# Shaping a nanobody against an MmcQ/YjbR family protein

The target is a bacterial DNA-binding protein of the MmcQ/YjbR family.

Target sequence: MNYDSLCKYLEAKPDSRRDMPFGADTLVFKVMGKIFALVAWQADPLTVNLKVDPVEALFLRKQYPAVMAGYHMNKKHWNTVTLDGSIPDAEIQRMIDDSYGLVVKGLSKAQQDRLRMMGWMDDEA

The binder is a 115-residue nanobody, starting from this sequence: QLQLVESGGGLVQAGGSMRLSCAASRNIDNMILGWHRQAPGKQRELVAKIPGDIGNYADSVKGRFTISRDNTKNTVYLQMNSLKVEDTAVYYCAALDFDDFEIYWGQGTQVTVSS

In silico complex, binder last:
Amino acid sequence: MNYDSLCKYLEAKPDSRRDMPFGADTLVFKVMGKIFALVAWQADPLTVNLKVDPVEALFLRKQYPAVMAGYHMNKKHWNTVTLDGSIPDAEIQRMIDDSYGLVVKGLSKAQQDRLRMMGWMDDEA
Amino acid sequence: QLQLVESGGGLVQAGGSMRLSCAASRNIDNMILGWHRQAPGKQRELVAKIPGDIGNYADSVKGRFTISRDNTKNTVYLQMNSLKVEDTAVYYCAALDFDDFEIYWGQGTQVTVSS
Repeated sequence: MNYDSLCKYLEAKPDSRRDMPFGADTLVFKVMGKIFALVAWQADPLTVNLKVDPVEALFLRKQYPAVMAGYHMNKKHWNTVTLDGSIPDAEIQRMIDDSYGLVVKGLSKAQQDRLRMMGWMDDEA
Repeated sequence: QLQLVESGGGLVQAGGSMRLSCAASRNIDNMILGWHRQAPGKQRELVAKIPGDIGNYADSVKGRFTISRDNTKNTVYLQMNSLKVEDTAVYYCAALDFDDFEIYWGQGTQVTVSS
């Protein structure tokens, strides 16, 4: 998964908003003002930081050398995923979907209802 | 949660100097910190940021403004020299915290530069 395909997938999430709050080196994707992905697009290889269930985080880090606990971040709830080709695109997309879903579930009920009207599918409901 | 509290704003004559401070309610080691400003009728703009210990600046303030941070005091500063009327704005402290991936904003402090 390259930069263009990553951004296209992130932008396709319901009500996804692209932002650079501190200029070009802080590319974030938000839903209802909350970050669900931070892309280090100047990194080589490219990295993305994603929210993750704590149990799933440990399994992913064991399964994929390219998945690490987030740098100085909440290691329990965030992973850094290196897009070096070792992780299948379908797995990266699943991690993005899970990050988005976790962030949305932390929003108010009214915000969740608005996202459902915009096409969000709560797979765990 | 993170609280950011700006101080040091006020009225200053053109050509003068002013220092803004932003006190954070907890450790700032793992944060990008910066200053934005919003002039009347204009959109908010990034003025300066400090991802580590080296500042980066908007072209309009290069050579006049200096951002710094003191991690032992959980404080970020903006030293503003050679102030112009065009620098009149509300100045906001901002942080991106890599521990929770949240963006935090202060309430803002007014800087007014009189001719």

The site spans target strands carrying K34, I35, L38, K51 and W78, together with loops at P21 to D25 and Y71 to N74. Numbering runs sequentially along each chain, not by an antibody scheme, and all edits are in the binder. The structures and binding effects are model predictions, so experiments might show something different. Each trial edits the best design so far, the parent.

## Across the three CDRs

Trial 1 makes F98L and E102H in CDR3. The starting design has no reliable placement on the target, so neither old residue has assignable contacts. Relative to the parent, predicted binding deteriorates. The variant is also unplaced, leaving no structural explanation.

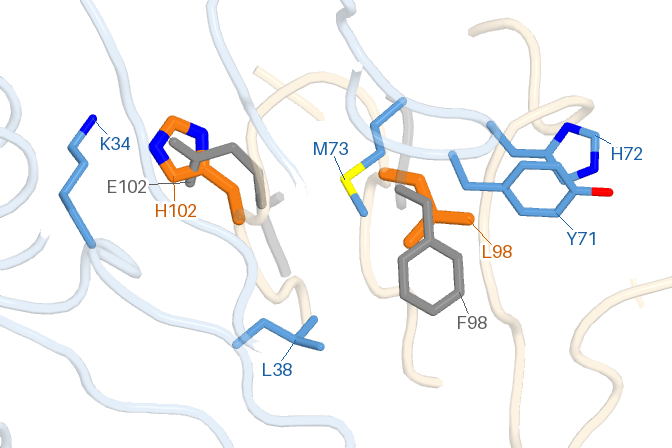
F98L and E102H, with old side chains gray, new ones orange, and target K34, L38, Y71, H72 and M73 blue. Here and below, any dashes link polar atoms that lie close in one sampled model; the text goes by what most predictions agree on, which may be fewer bonds.

Trial 2 combines G34E in CDR1 with D99N in CDR3, again without known contacts. The computed outcome is a loss. Adding a charge in one loop and removing one in another leaves the pose unsettled.

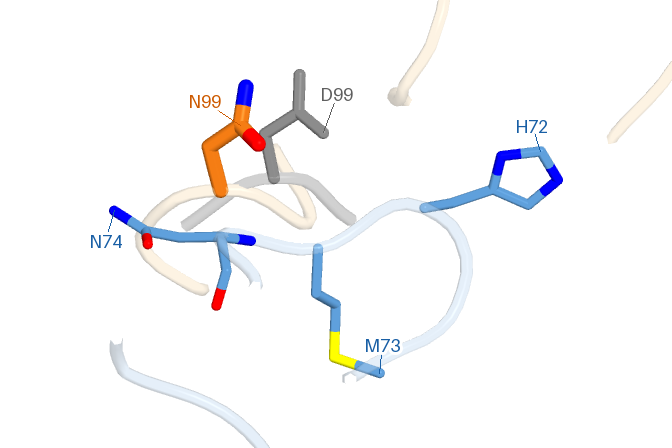
D99N with target H72, M73 and N74.

Trial 3 pairs N56D in CDR2 with F101N in CDR3 on the same unplaced parent. In the model, the pair appears to impair binding. There is still no dependable pose from which to read a cause.

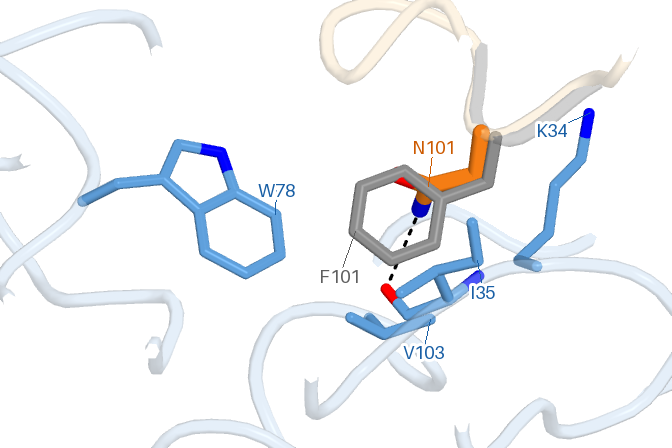
F101N with target K34, I35 and W78, the old binder overlaid on the new pose.

Trial 4 makes M31S in CDR1 and F101S, replacing two hydrophobic residues whose partners are undefined. The edits strengthen predicted binding, and both are carried forward. A pose now emerges: S101 lies against target I35 and forms a backbone-to-backbone hydrogen bond with it, while S31 only grazes target H72. A small residue at 101 may let CDR3 reach the strand, though neither edit is tested alone.

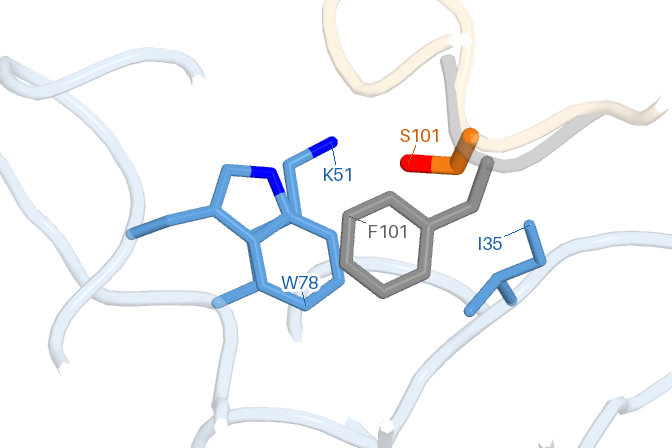
F101S with target I35, K51 and W78, the old binder overlaid on the new pose.

## CDR3 beside target W78

Trial 5 makes F98S. The phenylalanine rests on target L38, M73 and W78, and its backbone hydrogen-bonds to that tryptophan. The substitution is about neutral for predicted affinity and is not kept. Serine retains the target M73 and W78 contacts and bonds to the backbone of target N74. Elsewhere, L96 reaches target L38, I103 meets target I35 and S101 bonds to target K51, while K49 loses its bond to target T26. These gains plausibly offset the missing ring.

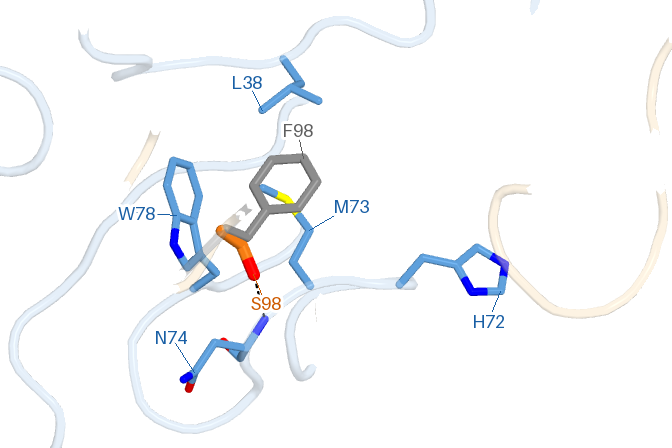
F98S with target L38, H72, M73, N74 and W78.

Trial 6 makes G52S, where CDR2 brushes target H72, and S101L, beside target I35. The predicted effect is unfavorable. S52 finds no steady partner, and L101 touches target I35 and W78 but loses the backbone hydrogen bond. Binder N30, K49 and L96 also lose contacts, suggesting that leucine's bulk may push the binder out of register.

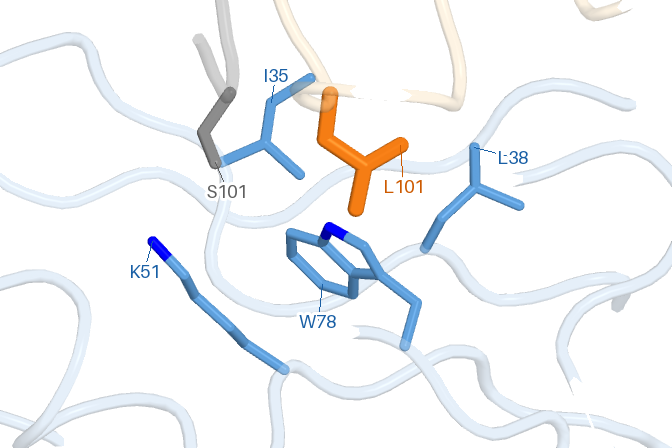
S101L with target I35, L38, K51 and W78.

## Around target F22

Trial 7 makes I32F in CDR1 and L96F in CDR3. Both old residues lean on target F22, and L96 also meets target I35. Against the parent, modelled binding deteriorates sharply. The pose becomes uncertain, perhaps because two added rings crowd the same target residue.

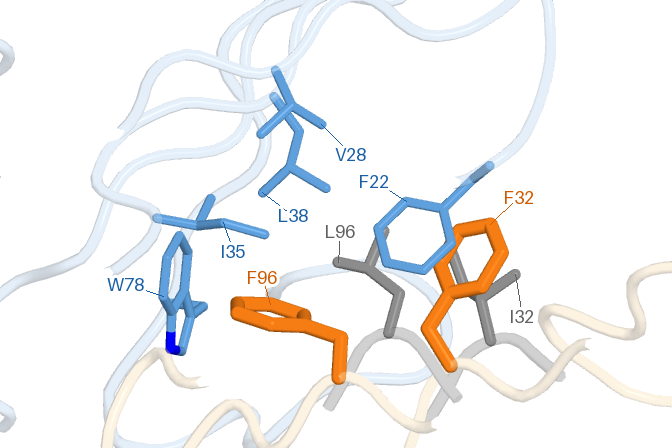
L96F and I32F with target F22, V28, I35, L38 and W78.

Trial 8 combines L33W, at a CDR1 position that just reaches target F22, with L96V, between target F22 and I35. The computed outcome is a large loss, with no reliable pose. Valine may be too short to bridge the patch, or tryptophan too large beside it.

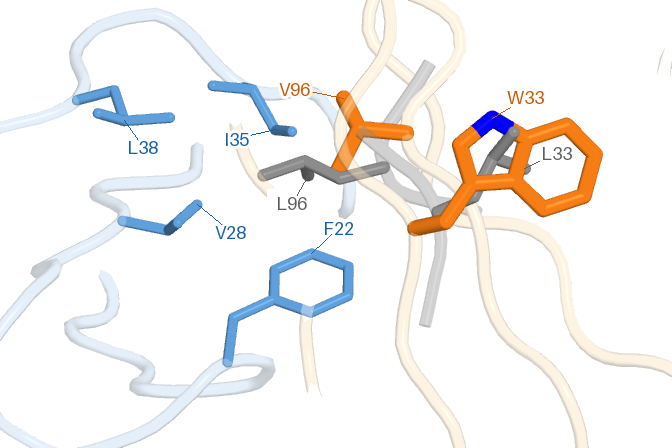
L96V and L33W with target F22, V28, I35 and L38.

Trial 9 makes I32T alone, changing a side chain that sits against target F22. The edit appears to improve predicted binding and joins the parent. Threonine keeps that contact, while K49 loses its hydrogen bond to target T26. The contacts do not explain the gain.

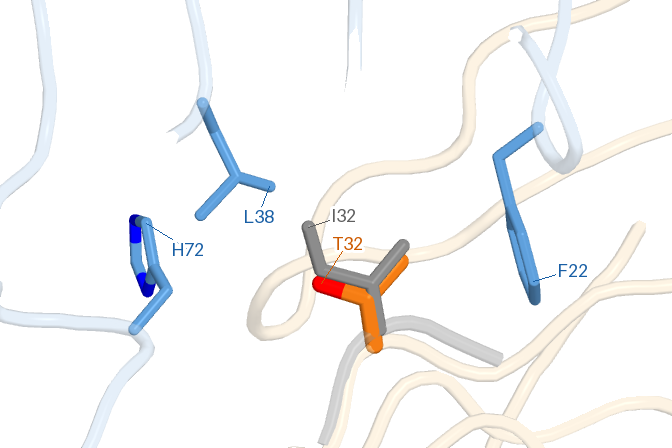
I32T with target F22, L38 and H72.

## Target I35 and the neighboring loop

Trial 10 makes K49Q and S101T. In CDR2, K49 lies on target F22, bonds to its backbone and forms a salt bridge with target D25; S101 pairs with target I35. The edits greatly weaken predicted binding, and the placement is lost. Glutamine cannot supply the charge, and threonine's branch may hinder strand pairing, so either could be responsible.

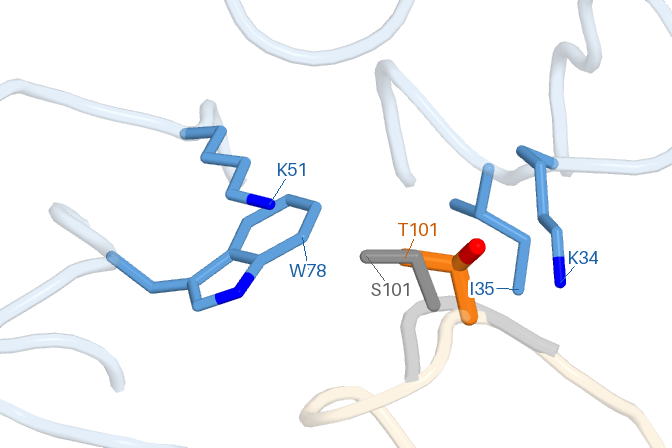
S101T with target K34, I35, K51 and W78.

Trial 11 makes L33F and L96K. L33 is at the margin of target F22, while L96 in this parent contacts target F22, I35 and L38. The substitutions sharply reduce predicted affinity and leave no trustworthy pose. Burying lysine's charge in that hydrophobic patch is a likely cost, although L33F may contribute.

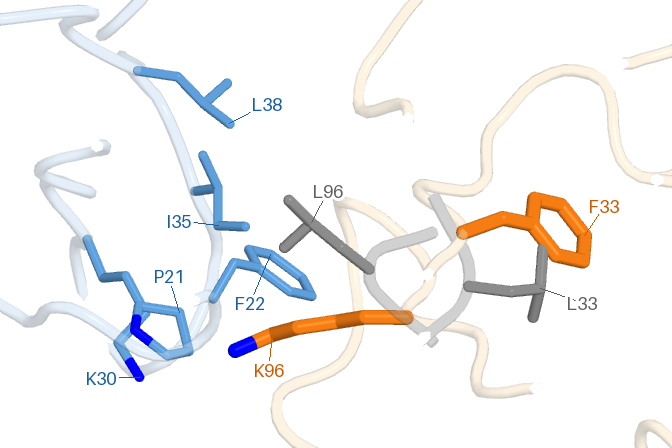
L96K and L33F with target P21, F22, K30, I35 and L38.

Trial 12 makes S101G, removing the side chain from the residue paired with target I35. The computed effect is strongly unfavorable, and the binder no longer docks convincingly. Glycine could make the same backbone bond, so its flexibility or lack of packing is the probable trouble. Being small is not enough here.

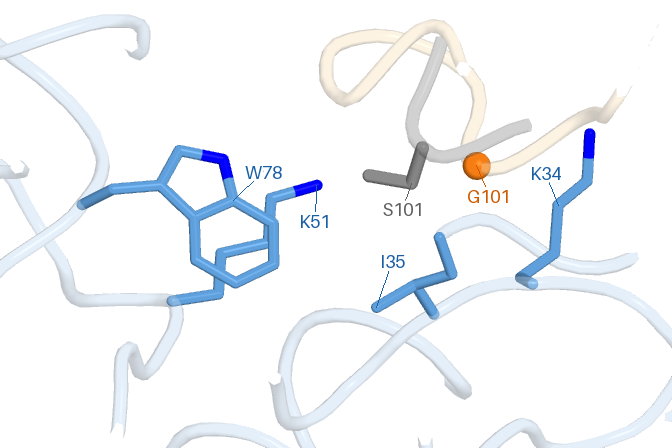
S101G with target K34, I35, K51 and W78.

Trial 13 makes T32I, against target F22, and S101A, against target I35. Compared with the parent, predicted binding declines. Both positions keep their contacts, including the backbone bond at 101. Reversing the edit from trial 9 could account for the loss, so alanine itself may be tolerated.

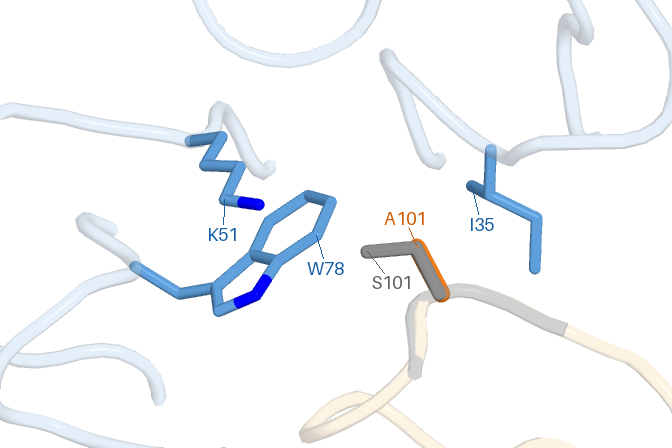
S101A with target I35, K51 and W78.

## The Y71 to N74 loop and target K34

Trial 14 makes N30T in CDR1 and D100N in CDR3. N30 nestles against target M73 and N74, and the D100 backbone bonds to target K34. The modelled result is a large loss. T30 only skims target H72 to N74, while N100 keeps its bond. S101 gains contacts with target K34 and I35, but framework H36 slips off target F22. Poorer loop packing or the missing negative charge could explain it.

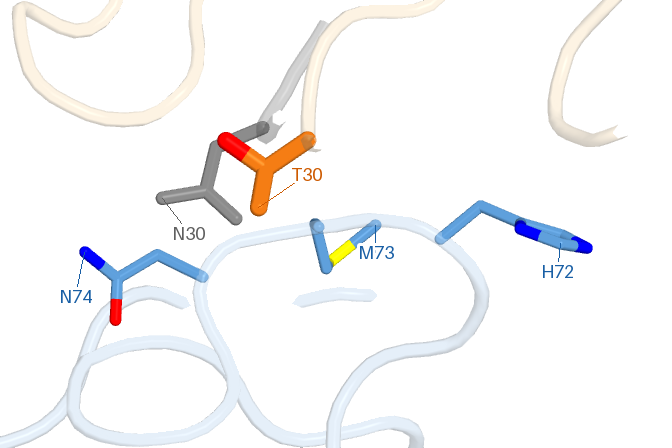
N30T with target H72, M73 and N74.

Trial 15 pairs N30V, at the same target M73 and N74 contact, with G52Y, at the fringe of target H72. The pair appears to impair predicted binding severely. Y52 now sits against target H72, but V30 holds only target M73. Valine may fit this loop poorly, though the bulky tyrosine could carry its own cost.

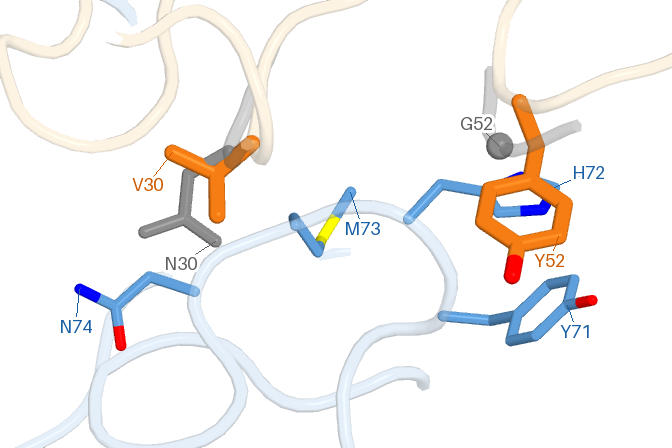
N30V and G52Y with target Y71, H72, M73 and N74.

Trial 16 makes F98L and S101Y, changing the ring on target L38, M73 and W78 and the serine on target I35. The edits greatly weaken computed binding, and no clear pose remains. Since serine is tolerated at 98, the likelier cause is tyrosine obstructing the close approach at 101.

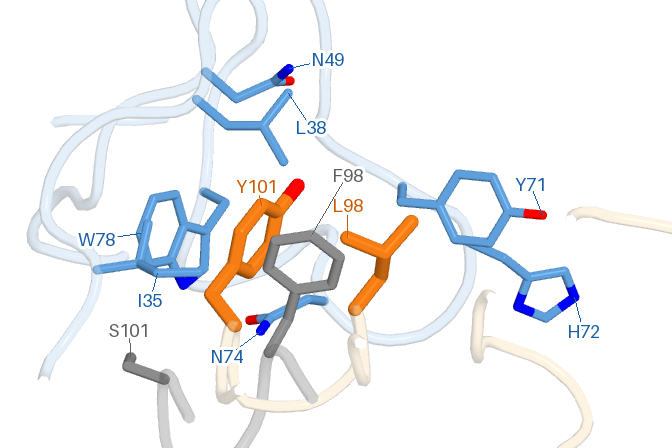
S101Y and F98L with target residues including I35, L38, N74 and W78.

Trial 17 combines F98V, at that same ring, with E102D, where glutamate lies along target K34 and forms a salt bridge with it. The substitutions reduce predicted affinity drastically, leaving the pose unresolved. Aspartate may fall short of the lysine, or branched valine may distort CDR3.

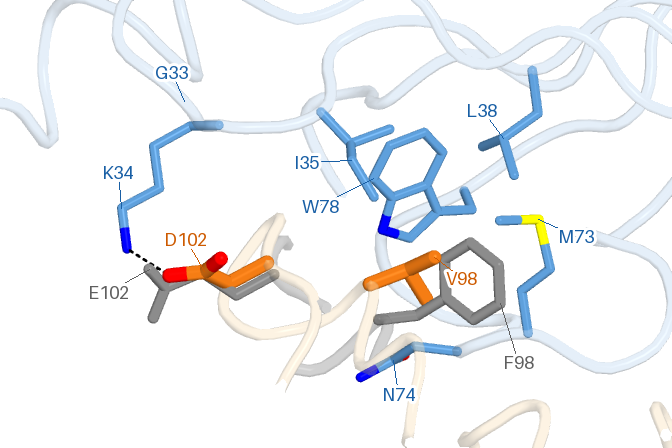
F98V and E102D with target residues including K34, L38, M73 and W78.

Trial 18 makes N30D alone, exchanging the amide beside target M73 and N74 for a carboxylate. The predicted effect is strongly unfavorable. D30 keeps both contacts, but H36 leaves target F22 and P51 leaves target H72. With shape nearly unchanged, the added charge or the lost hydrogen-bond donor is the likely cause.

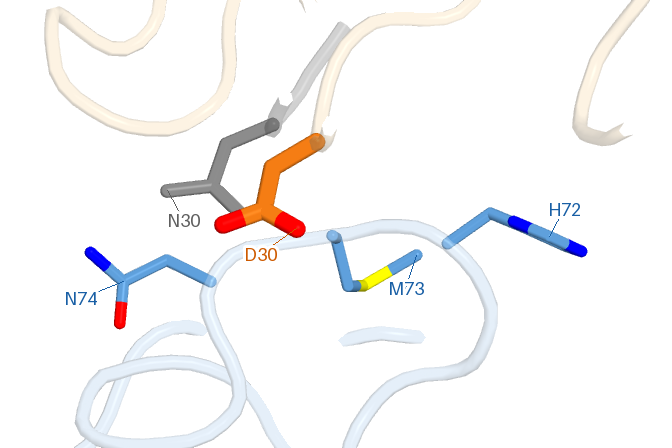
N30D with target H72, M73 and N74.

Trial 19 makes T32W and F98S. T32 touches target F22, and F98 covers target L38, M73 and W78. Relative to the parent, predicted binding improves, and both edits are kept. W32 spreads across target F22, T26, L38, Y71 and H72, hydrogen-bonding to the backbone of the last two. S98 retains target M73 and W78 and bonds to the target N74 backbone, while H36 loses its packing on target F22. F98S alone is neutral on an earlier parent, so tryptophan probably drives the gain, perhaps using room the phenylalanine vacates near target L38.

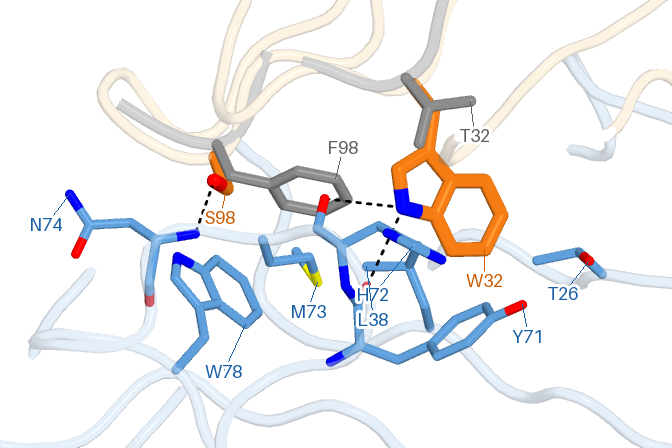
T32W and F98S with target T26, L38, Y71 to N74, and W78.

## The whole interface

The best design comes from trial 19 and differs from the start by M31S, I32W, F98S and F101S. Its predicted binding is far better than the starting design's, although the interface is modelled with only moderate confidence.

Final sequence: QLQLVESGGGLVQAGGSMRLSCAASRNIDNSWLGWHRQAPGKQRELVAKIPGDIGNYADSVKGRFTISRDNTKNTVYLQMNSLKVEDTAVYYCAALDSDDSEIYWGQGTQVTVSS

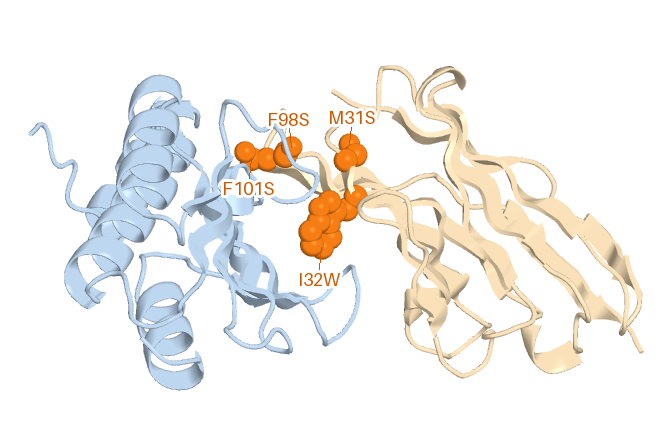
The final complex, with the target pale blue, the binder pale orange, and side chains that differ from the start as orange spheres.

The predictions favor a binder that covers the hydrophobic patch of target F22, I35 and L38, with leucine at 96 and a tryptophan at 32 that also reaches the backbone of target Y71 and H72. Alongside that tryptophan, serine at 98 bonds to the same loop. Serine also suits 101, where CDR3 pairs with target I35, and neutral asparagine suits 30, beside target M73 and N74. Binder K49 and E102 supply salt bridges to target D25 and K34 respectively, though neither is tested alone.

The clearest things to avoid, by these predictions, are glycine at 101 and aspartate at 30. Paired edits also argue, less directly, against bulky or branched residues at 101, threonine or valine at 30, aromatics at 33, replacing the leucine at 96, and disturbing either salt bridge.